# Shaping a minibinder against a YcgL domain

A helical leucine, with a proline and a valine close by, marks the site on the target, YcgL domain-containing protein GP5015_1015 from unclassified Gammaproteobacteria. All structures and binding outcomes here are computed predictions, not measurements.

Target sequence: MQCFVYKSSKKQDMYIYLVEKDQFDCIPEVLREKFGTPIFALEFEFTEGRTLAKEDPATVRQNLETQGFHLQMPDDLDVAGPIDSKYH

Starting binder, 89 residues: SEERRRELRERAERAAREAEEARRRGDIRRHQEALAQYALALAGYLSPREVREEQRELIRRNPRYAPYEGLFLAAARLGMLERLERERQ

A model of the two together, with the target as the first chain:
Amino acid sequence: MQCFVYKSSKKQDMYIYLVEKDQFDCIPEVLREKFGTPIFALEFEFTEGRTLAKEDPATVRQNLETQGFHLQMPDDLDVAGPIDSKYH
Amino acid sequence: SEERRRELRERAERAAREAEEARRRGDIRRHQEALAQYALALAGYLSPREVREEQRELIRRNPRYAPYEGLFLAAARLGMLERLERERQ
């Protein structure tokens, strides 16, 4: 699938992935407001077996398929850790 | 503060009712919007582990909410980031 990546204008190191360029309607309005004006960063082909530097490709693919977007958070440990299930 | 915590809890309860009403009506967009508001409100006053527990309980009681797990996590993580940003000021 083709993937379009946008940087947040309000939050440092936050990104949104979309399956259709510039189509943000799949994202709840309150989240769009907090993300701010999206800044297009890059486009890539998300093929089977593609790896991602900072994200689990299976999770990103699932989010894109089920909800049409994926929100990538900054690498801040406090934000990434609390919701992460690695503390079972 | 206890007053802010109470306000956020009431906001979360209202959002949860709106999410269930939208689900029953088949209003997908309104359901998704209400779930985002619910997760944001919870993240404003609960610990990360408590937010995770609330999500698991929501799905356990209502398996039809399972498809929205990714949306819930996105909203909760954003809410926690904003909470941290406020605490740094």
């Amino acid at each position: 699938m083709q993937c379009f990546v946008y940087k947040s204008s309000k939050k440092q190191d936050m990104y949104i992935y979309l399956v259709e360029k510039d189509q943000f309607d799949c994202i709840p309005e309150v989240l769009r407001e907090k993300f701010g004006t999206p800044i297009f960063a890059l486009e890539f082909e998300f093929t089977e077996g593609r790896t991602l530097a900072k994200e689990d490709p299976a999770t990103v693919r699932q989010n894109l398929e089920t909800q049409g977007f994926h929100l990538q958070m900054p690498d801040d440990l406090d934000v990434a850790g609390p919701i992460d299930s690695k503390y079972h | 503060s206890e007053e802010r915590r109470r306000e956020l809890r009431e906001r979360a309860e209202r959002a949860a009712r709106e999410a269930e009403e939208a689900r029953r009506r088949g209003d997908i967009r309104r359901h998704q919007e209400a779930l985002a508001q619910y997760a944001l409100a919870l993240a404003g006053y609960l610990s990360p582990r408590e937010v995770r527990e609330e999500q698991r309980e929501l799905i356990r009681r209502n398996p039809r909410y399972a498809p929205y797990e990714g949306l819930f996590l996105a909203a909760a993580r954003l809410g926690m980031l904003e909470r941290l940003e406020r605490e740094r000021q």

Each step mutates the template, meaning the leading design at that point, and is compared with it.

## Step 1: A75F

Problem: What happens when A75F puts an aromatic ring on the binder's fourth helix?

Solution: Computed binding goes down sharply, and the template stays. Ala75 rests against target Leu31. Phenylalanine also reaches target Pro28 and Val30, but binder Ala36 loses target Leu31, and binder Leu71 loses target Pro28 and Phe69. The ring probably wedges its neighbours away.

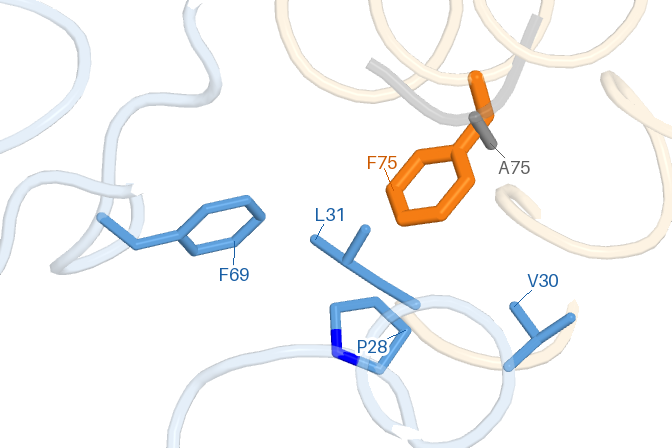
A75F, with the old side chain gray, the new one orange, and target Pro28, Val30, Leu31 and Phe69 blue. Throughout, dashed lines are the polar contacts of just the one model drawn; some don't hold up in repeat predictions, and the text doesn't count them.

## Step 2: L73Y

Problem: How does L73Y, on the same helix, fare?

Solution: Predicted binding is weaker, so leucine stays. Binder Leu73 lies against target Ile83, whereas tyrosine meets target Asp84 instead. Trading a hydrophobic partner for a charged one may explain the loss.

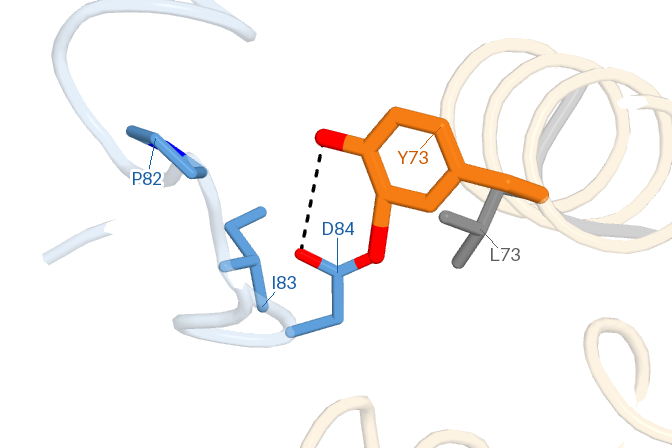
L73Y beside target Pro82, Ile83 and Asp84.

## Step 3: R77A

Problem: What follows when R77A removes a long, positive side chain from helix 4?

Solution: Computed binding is about the same, and the template is retained. Alanine touches target Met73 as arginine does, and binder Arg52 gains target Pro82. The charge at position 77 seems dispensable.

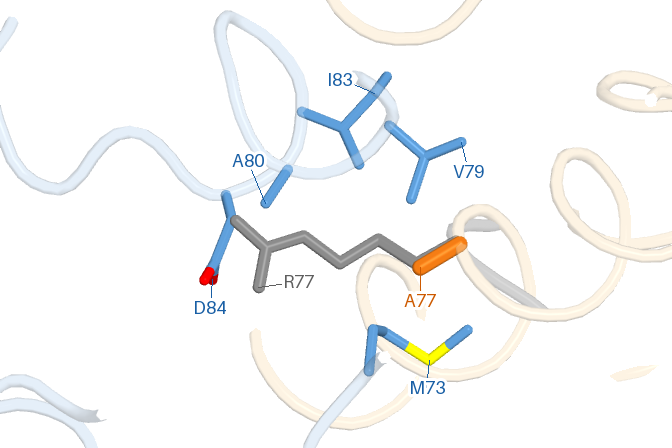
R77A with target Met73, Val79, Ala80, Ile83 and Asp84.

## Step 4: L73R and L78A

Problem: What comes of replacing two helix 4 leucines through L73R and L78A?

Solution: The pair brings a large predicted loss and is dropped. Binder Arg73 loses the leucine's hold on target Ile83. Binder Leu78 sits against target Met14 and Lys34, while alanine only grazes the surface. The salt bridge from binder Glu82 to target Lys11 also disappears. Reduced hydrophobic burial is a likely cause, though neither mutation can be singled out.

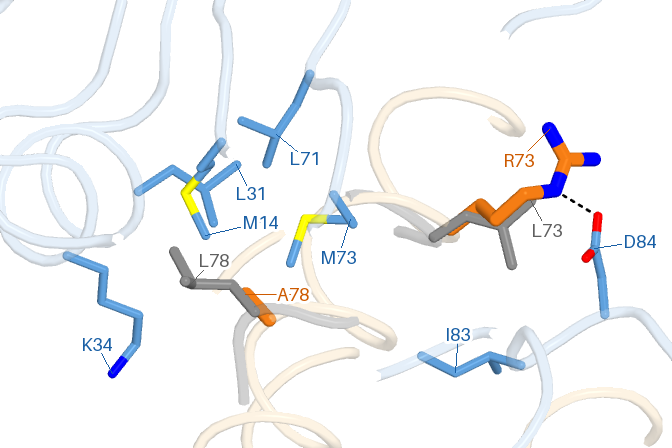
L78A and L73R with target Met14, Leu31, Lys34, Met73 and Ile83.

## Step 5: R49E

Problem: Does reversing a charge on helix 3 with R49E matter?

Solution: Predicted binding hardly moves, and the mutation is left out. Binder Arg49 has no lasting partner on the target, and glutamate merely brushes target Pro82, suggesting a position too peripheral for charge to count.

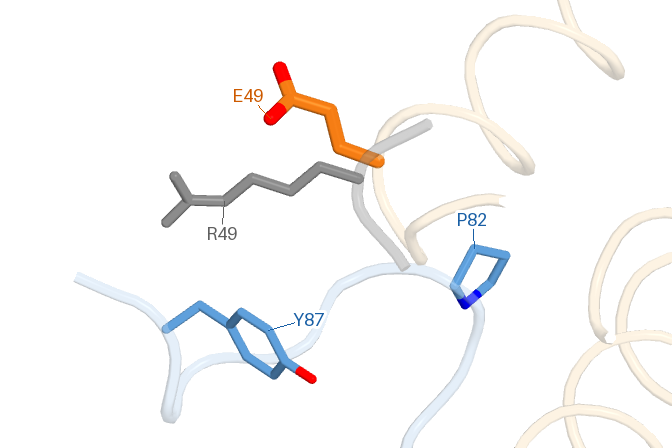
R49E near target Pro82 and Tyr87.

## Step 6: A75R

Problem: What does a flexible, charged side chain, introduced by A75R, do on helix 4?

Solution: It is predicted to impair binding severely, so alanine stays. Ala75 contacts target Leu31, but the arginine variant cannot be placed reliably, leaving no new contacts to interpret. Bulk and charge plausibly both suit this hydrophobic spot poorly.

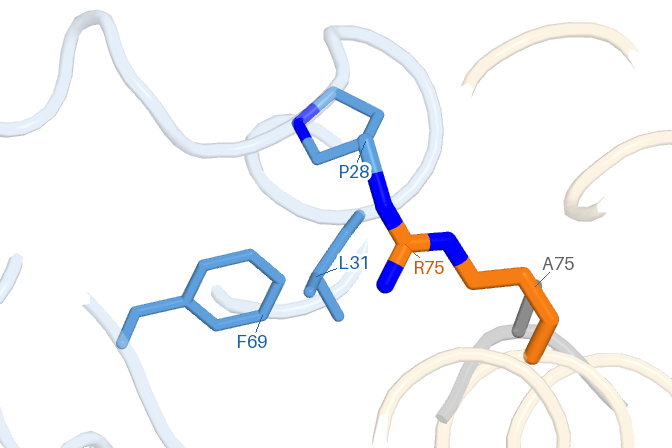
A75R with target Pro28, Leu31 and Phe69.

## Step 7: E33Q and L73V

Problem: How does E33Q on helix 2 fare together with L73V on helix 4?

Solution: Computed binding goes up, and both mutations enter the template. Binder Gln33 keeps the glutamate's hydrogen bonds to the backbone of target Glu29 and Val30, while its packing shifts from target Pro28 and Glu29 to Val30. Binder Val73 touches target Ile83, as leucine does. Removing a negative charge beside target Glu29 may help, but the two mutations are not tested separately.

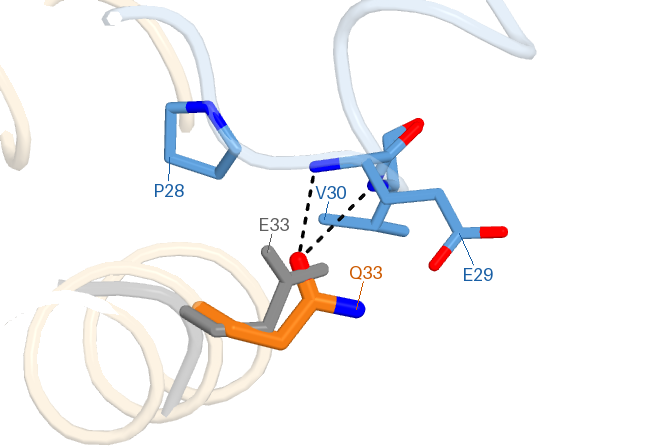
E33Q beside target Pro28, Glu29 and Val30.

## Step 8: L71W and M80S

Problem: What if L71W enlarges one helix 4 residue while M80S shrinks another?

Solution: Predicted binding is much weaker, and neither is kept. Binder Trp71 retains target Pro28 and Phe69 and adds Cys26, but lacks the leucine's backbone hydrogen bond to target Gln67. Serine gives up the methionine's faint contact with target Val79 and Ile83, and binder Leu40 loses target Leu31. The bulky indole may unseat the helices, although M80S could contribute.

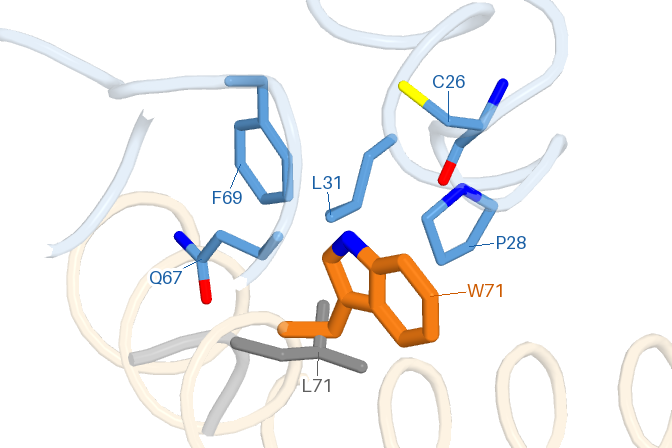
L71W among target Cys26, Pro28, Leu31, Gln67 and Phe69.

## Step 9: A74M

Problem: What is the effect of lengthening a helix 4 alanine through A74M?

Solution: The result is a predicted gain, and Met74 joins the template. Alanine touches only target Leu71, while methionine also reaches target Asn63, Gln67, Phe69 and His70. The backbone hydrogen bond to target Gln67 passes from binder Leu71 to binder Pro67. A flexible, unbranched side chain apparently fills space that alanine leaves empty.

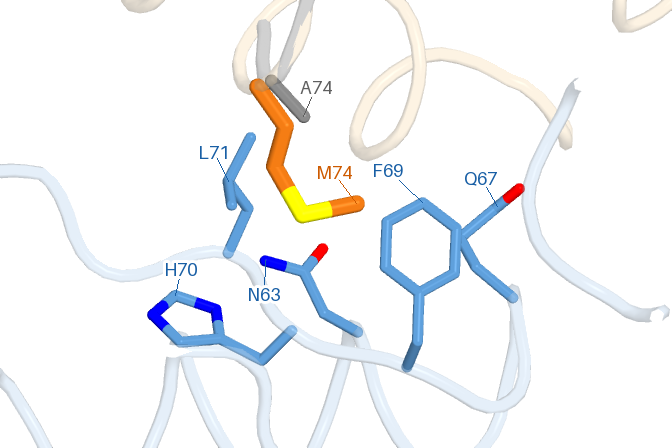
A74M with target Asn63, Gln67, Phe69, His70 and Leu71.

## Step 10: L81Y

Problem: How does the binder respond to L81Y, farther along helix 4?

Solution: Computed binding stays about level, and leucine remains. Tyrosine keeps the leucine's contacts with target Met73 and Pro74 and adds target Lys11, Met14 and Leu77. The contacts do not explain why this wider reach brings no benefit.

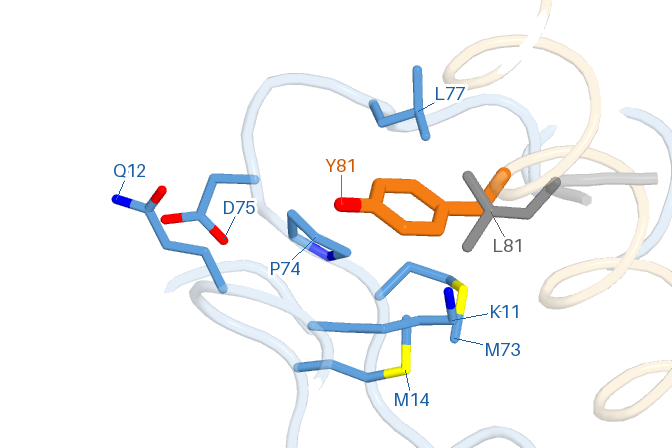
L81Y with target Lys11, Met14, Met73, Pro74 and Leu77.

## Step 11: M74S

Problem: What happens when M74S puts a small polar residue on helix 4?

Solution: The mutation is expected to hurt binding, so methionine stays. Serine retains only target Leu71, giving up Asn63, Gln67, Phe69 and His70. A new salt bridge from binder Arg77 to target Asp84 is not enough to compensate, which supports the idea that methionine's reach matters.

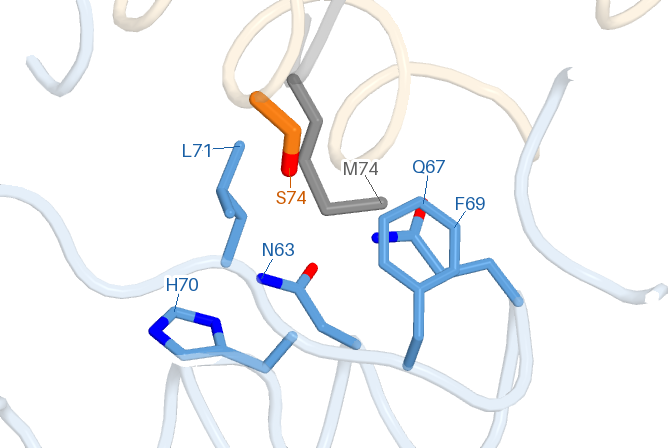
M74S facing target Asn63, Gln67, Phe69, His70 and Leu71.

## Step 12: A36I and L40W

Problem: What do the larger hydrophobic residues of A36I and L40W do on helix 2?

Solution: Computed binding goes down steeply, and both are discarded. Binder position 36 keeps target Pro28 and Leu31 and adds Val30, while position 40 keeps target Val30, Leu31 and Lys34. However, binder Gln33 loses its hydrogen bonds to the target backbone, and binder Gln37 leaves target Val30. The combined bulk probably props the helix away.

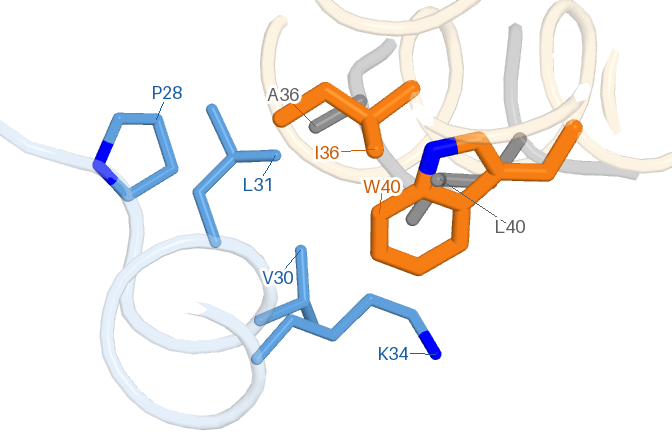
L40W and A36I with target Pro28, Val30, Leu31 and Lys34.

## Step 13: R29E and L40Q

Problem: How do R29E and L40Q, both on helix 2, work out?

Solution: Predicted binding is weaker, and the template stands. Replacing binder Arg29 removes a like charge near target Arg32, though the glutamate finds no stable partner. Binder Gln40 keeps target Lys34 but loses the leucine's contacts with target Val30 and Leu31. That lost hydrophobic cover may outweigh any electrostatic relief.

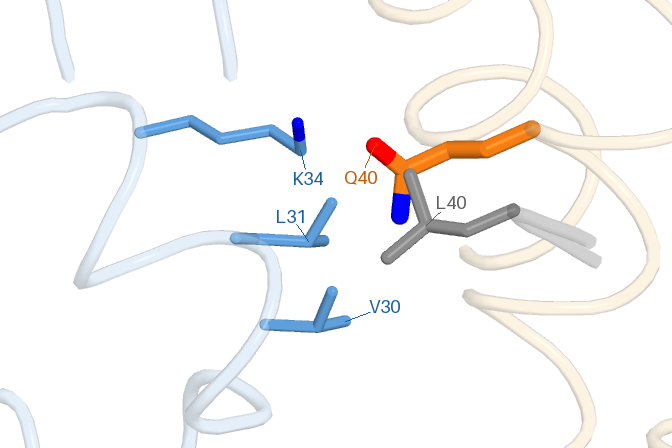
L40Q beside target Val30, Leu31 and Lys34.

## Step 14: L71Q and A75V

Problem: What results from pairing L71Q with A75V on helix 4?

Solution: Together they are predicted to impair binding and are set aside. Binder Gln71 keeps target Pro28 and makes a backbone hydrogen bond to target Gln67, but loses target Phe69. Binder Val75, though larger than alanine, only skims target Leu31. Polarity at 71, branching at 75, or both could spoil the fit.

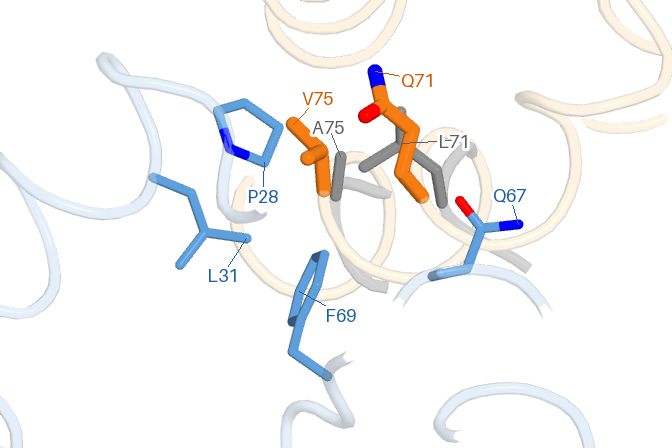
L71Q and A75V with target Pro28, Leu31, Gln67 and Phe69.

## Step 15: L71F

Problem: How does L71F, a swap between hydrophobic residues on helix 4, turn out?

Solution: It gives a large predicted loss, so leucine stays. Both side chains meet target Pro28, Gln67 and Phe69, and the only contact lost is between binder Leu78 and target Leu71. That hardly explains so large an effect, but a rigid, flat ring may fit less well.

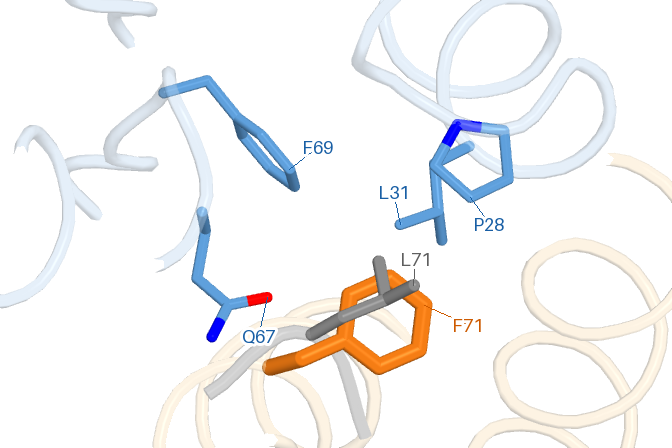
L71F among target Pro28, Leu31, Gln67 and Phe69.

## Step 16: L84A

Problem: What does trimming a leucine late in helix 4 with L84A do?

Solution: Predicted binding is essentially unchanged, and the template carries on. Neither residue makes a persistent contact with the target, so binder position 84 appears to lie outside the interface.

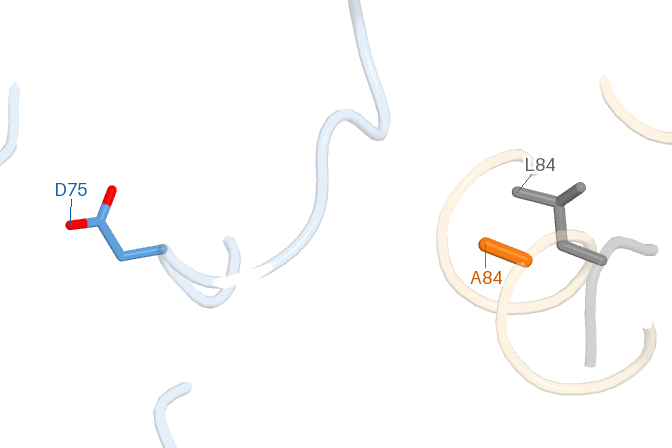
L84A with target Asp75.

## Step 17: Q32N and R77L

Problem: What follows from Q32N on helix 2 and R77L on helix 4?

Solution: Computed binding holds roughly steady, and neither is adopted. Binder Asn32, like glutamine, only brushes target Pro28 and Gln67. The new leucine keeps target Met73 and adds the target's Leu77, Ala80 and Ile83. As with R77A, the position looks tolerant, with extra contacts counting for little.

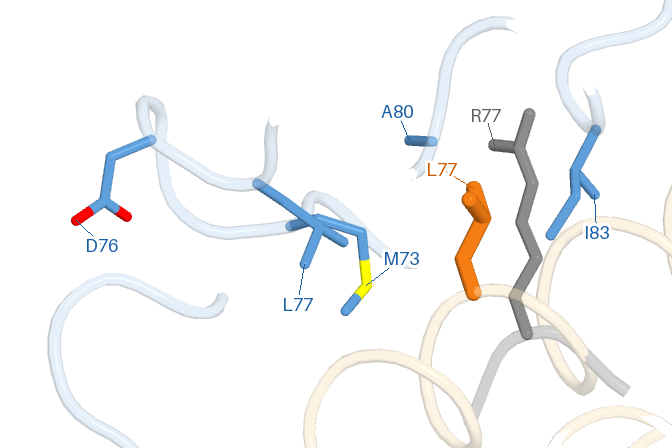
R77L with target Met73, Asp76, Leu77, Ala80 and Ile83.

## Step 18: A75I

Problem: How does a branched aliphatic residue, introduced by A75I, fare on helix 4?

Solution: It is expected to hurt binding, and alanine remains. Isoleucine still touches target Leu31, but binder Ala36 loses that residue, and binder Leu78 loses target Leu71 and Met73. Added volume here again seems to displace the neighbours.

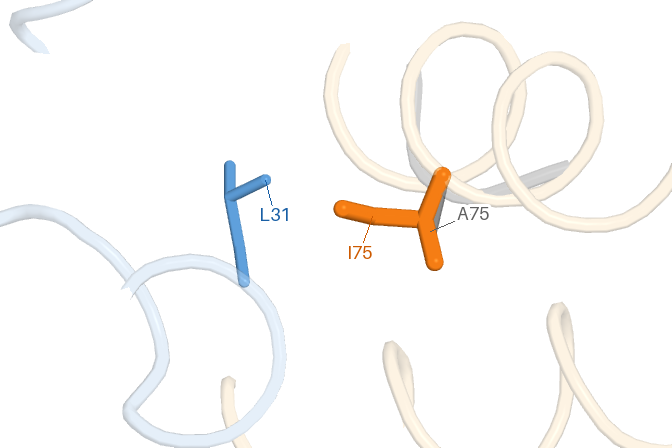
A75I beside target Leu31.

## Step 19: R77Y and L78F

Problem: What happens when R77Y and L78F place adjacent rings on helix 4?

Solution: Predicted binding is far weaker, and the pair is rejected. Binder Tyr77 keeps target Met73, adds Val79, Ala80 and Ile83, and hydrogen bonds to the backbone of target Pro74. Binder Phe78 trades target Met73 for Phe35, while binder Met74 loses target Gln67. The tolerance of position 77 elsewhere casts suspicion on L78F, but neither mutation is isolated.

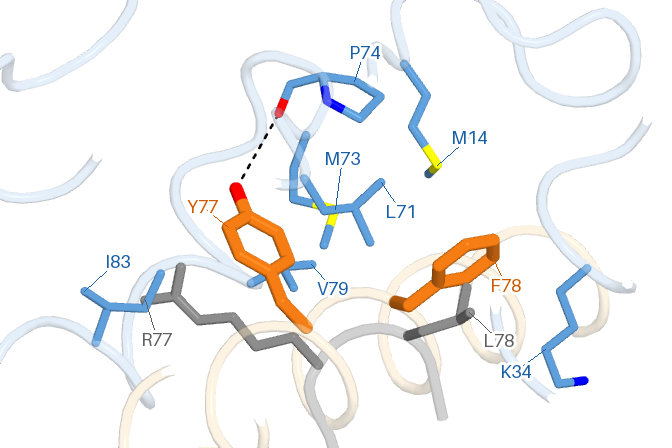
L78F and R77Y with target Met14, Lys34, Leu71, Met73, Pro74 and Ile83.

## The design with E33Q, L73V and A74M

The best design overall comes from step 9 and carries E33Q, L73V and A74M. Its predicted binding is much stronger than that of the starting binder, and its interface is modelled with confidence.

Final sequence: SEERRRELRERAERAAREAEEARRRGDIRRHQQALAQYALALAGYLSPREVREEQRELIRRNPRYAPYEGLFVMAARLGMLERLERERQ

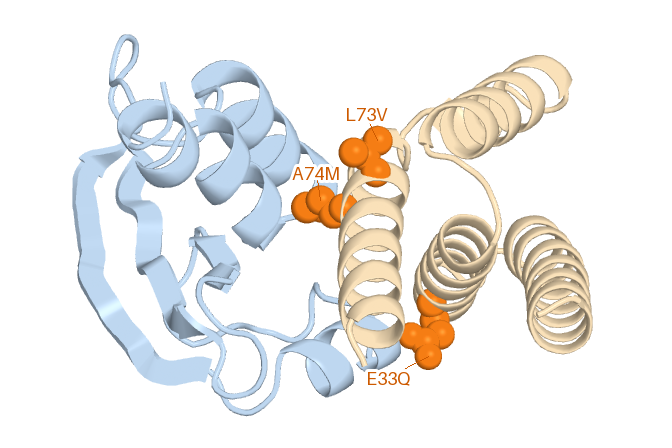
The final complex, with the target pale blue, the binder pale orange, and the side chains from E33Q, L73V and A74M as orange spheres.

## What does this target want from a binder?

The predictions favor a close hydrophobic fit around target Pro28, Val30, Leu31 and Phe69, supplied by binder Ala36, Leu40, Leu71 and Ala75. The evidence is clearest for alanine at 75 and leucine at 71. Positions 36 and 40 change only in paired mutations, as does binder Leu78, which covers target Met14, Leu71 and Met73. Extra length is favored at binder position 74, where methionine reaches from target Asn63 to Leu71.

Around this core, the favored binder has neutral Gln33 bonding to the backbone of target Glu29 and Val30, a predicted gain shared with binder Val73. Binder Glu82 forms salt bridges with target Lys11 and Lys34, and binder Glu85 with Lys11, though neither glutamate is varied. Binder positions 49, 77, 81 and 84 each accept a single mutation with little computed effect.

The predictions argue against enlarging binder Ala75, shortening Met74, or putting an aromatic ring at 71 or 73. Paired mutations also caution against rings at 40 and 78, polar residues at 40 and 71, and alanine at 78. A side chain that touches more of the target is not expected to help if it pushes its neighbours out of place.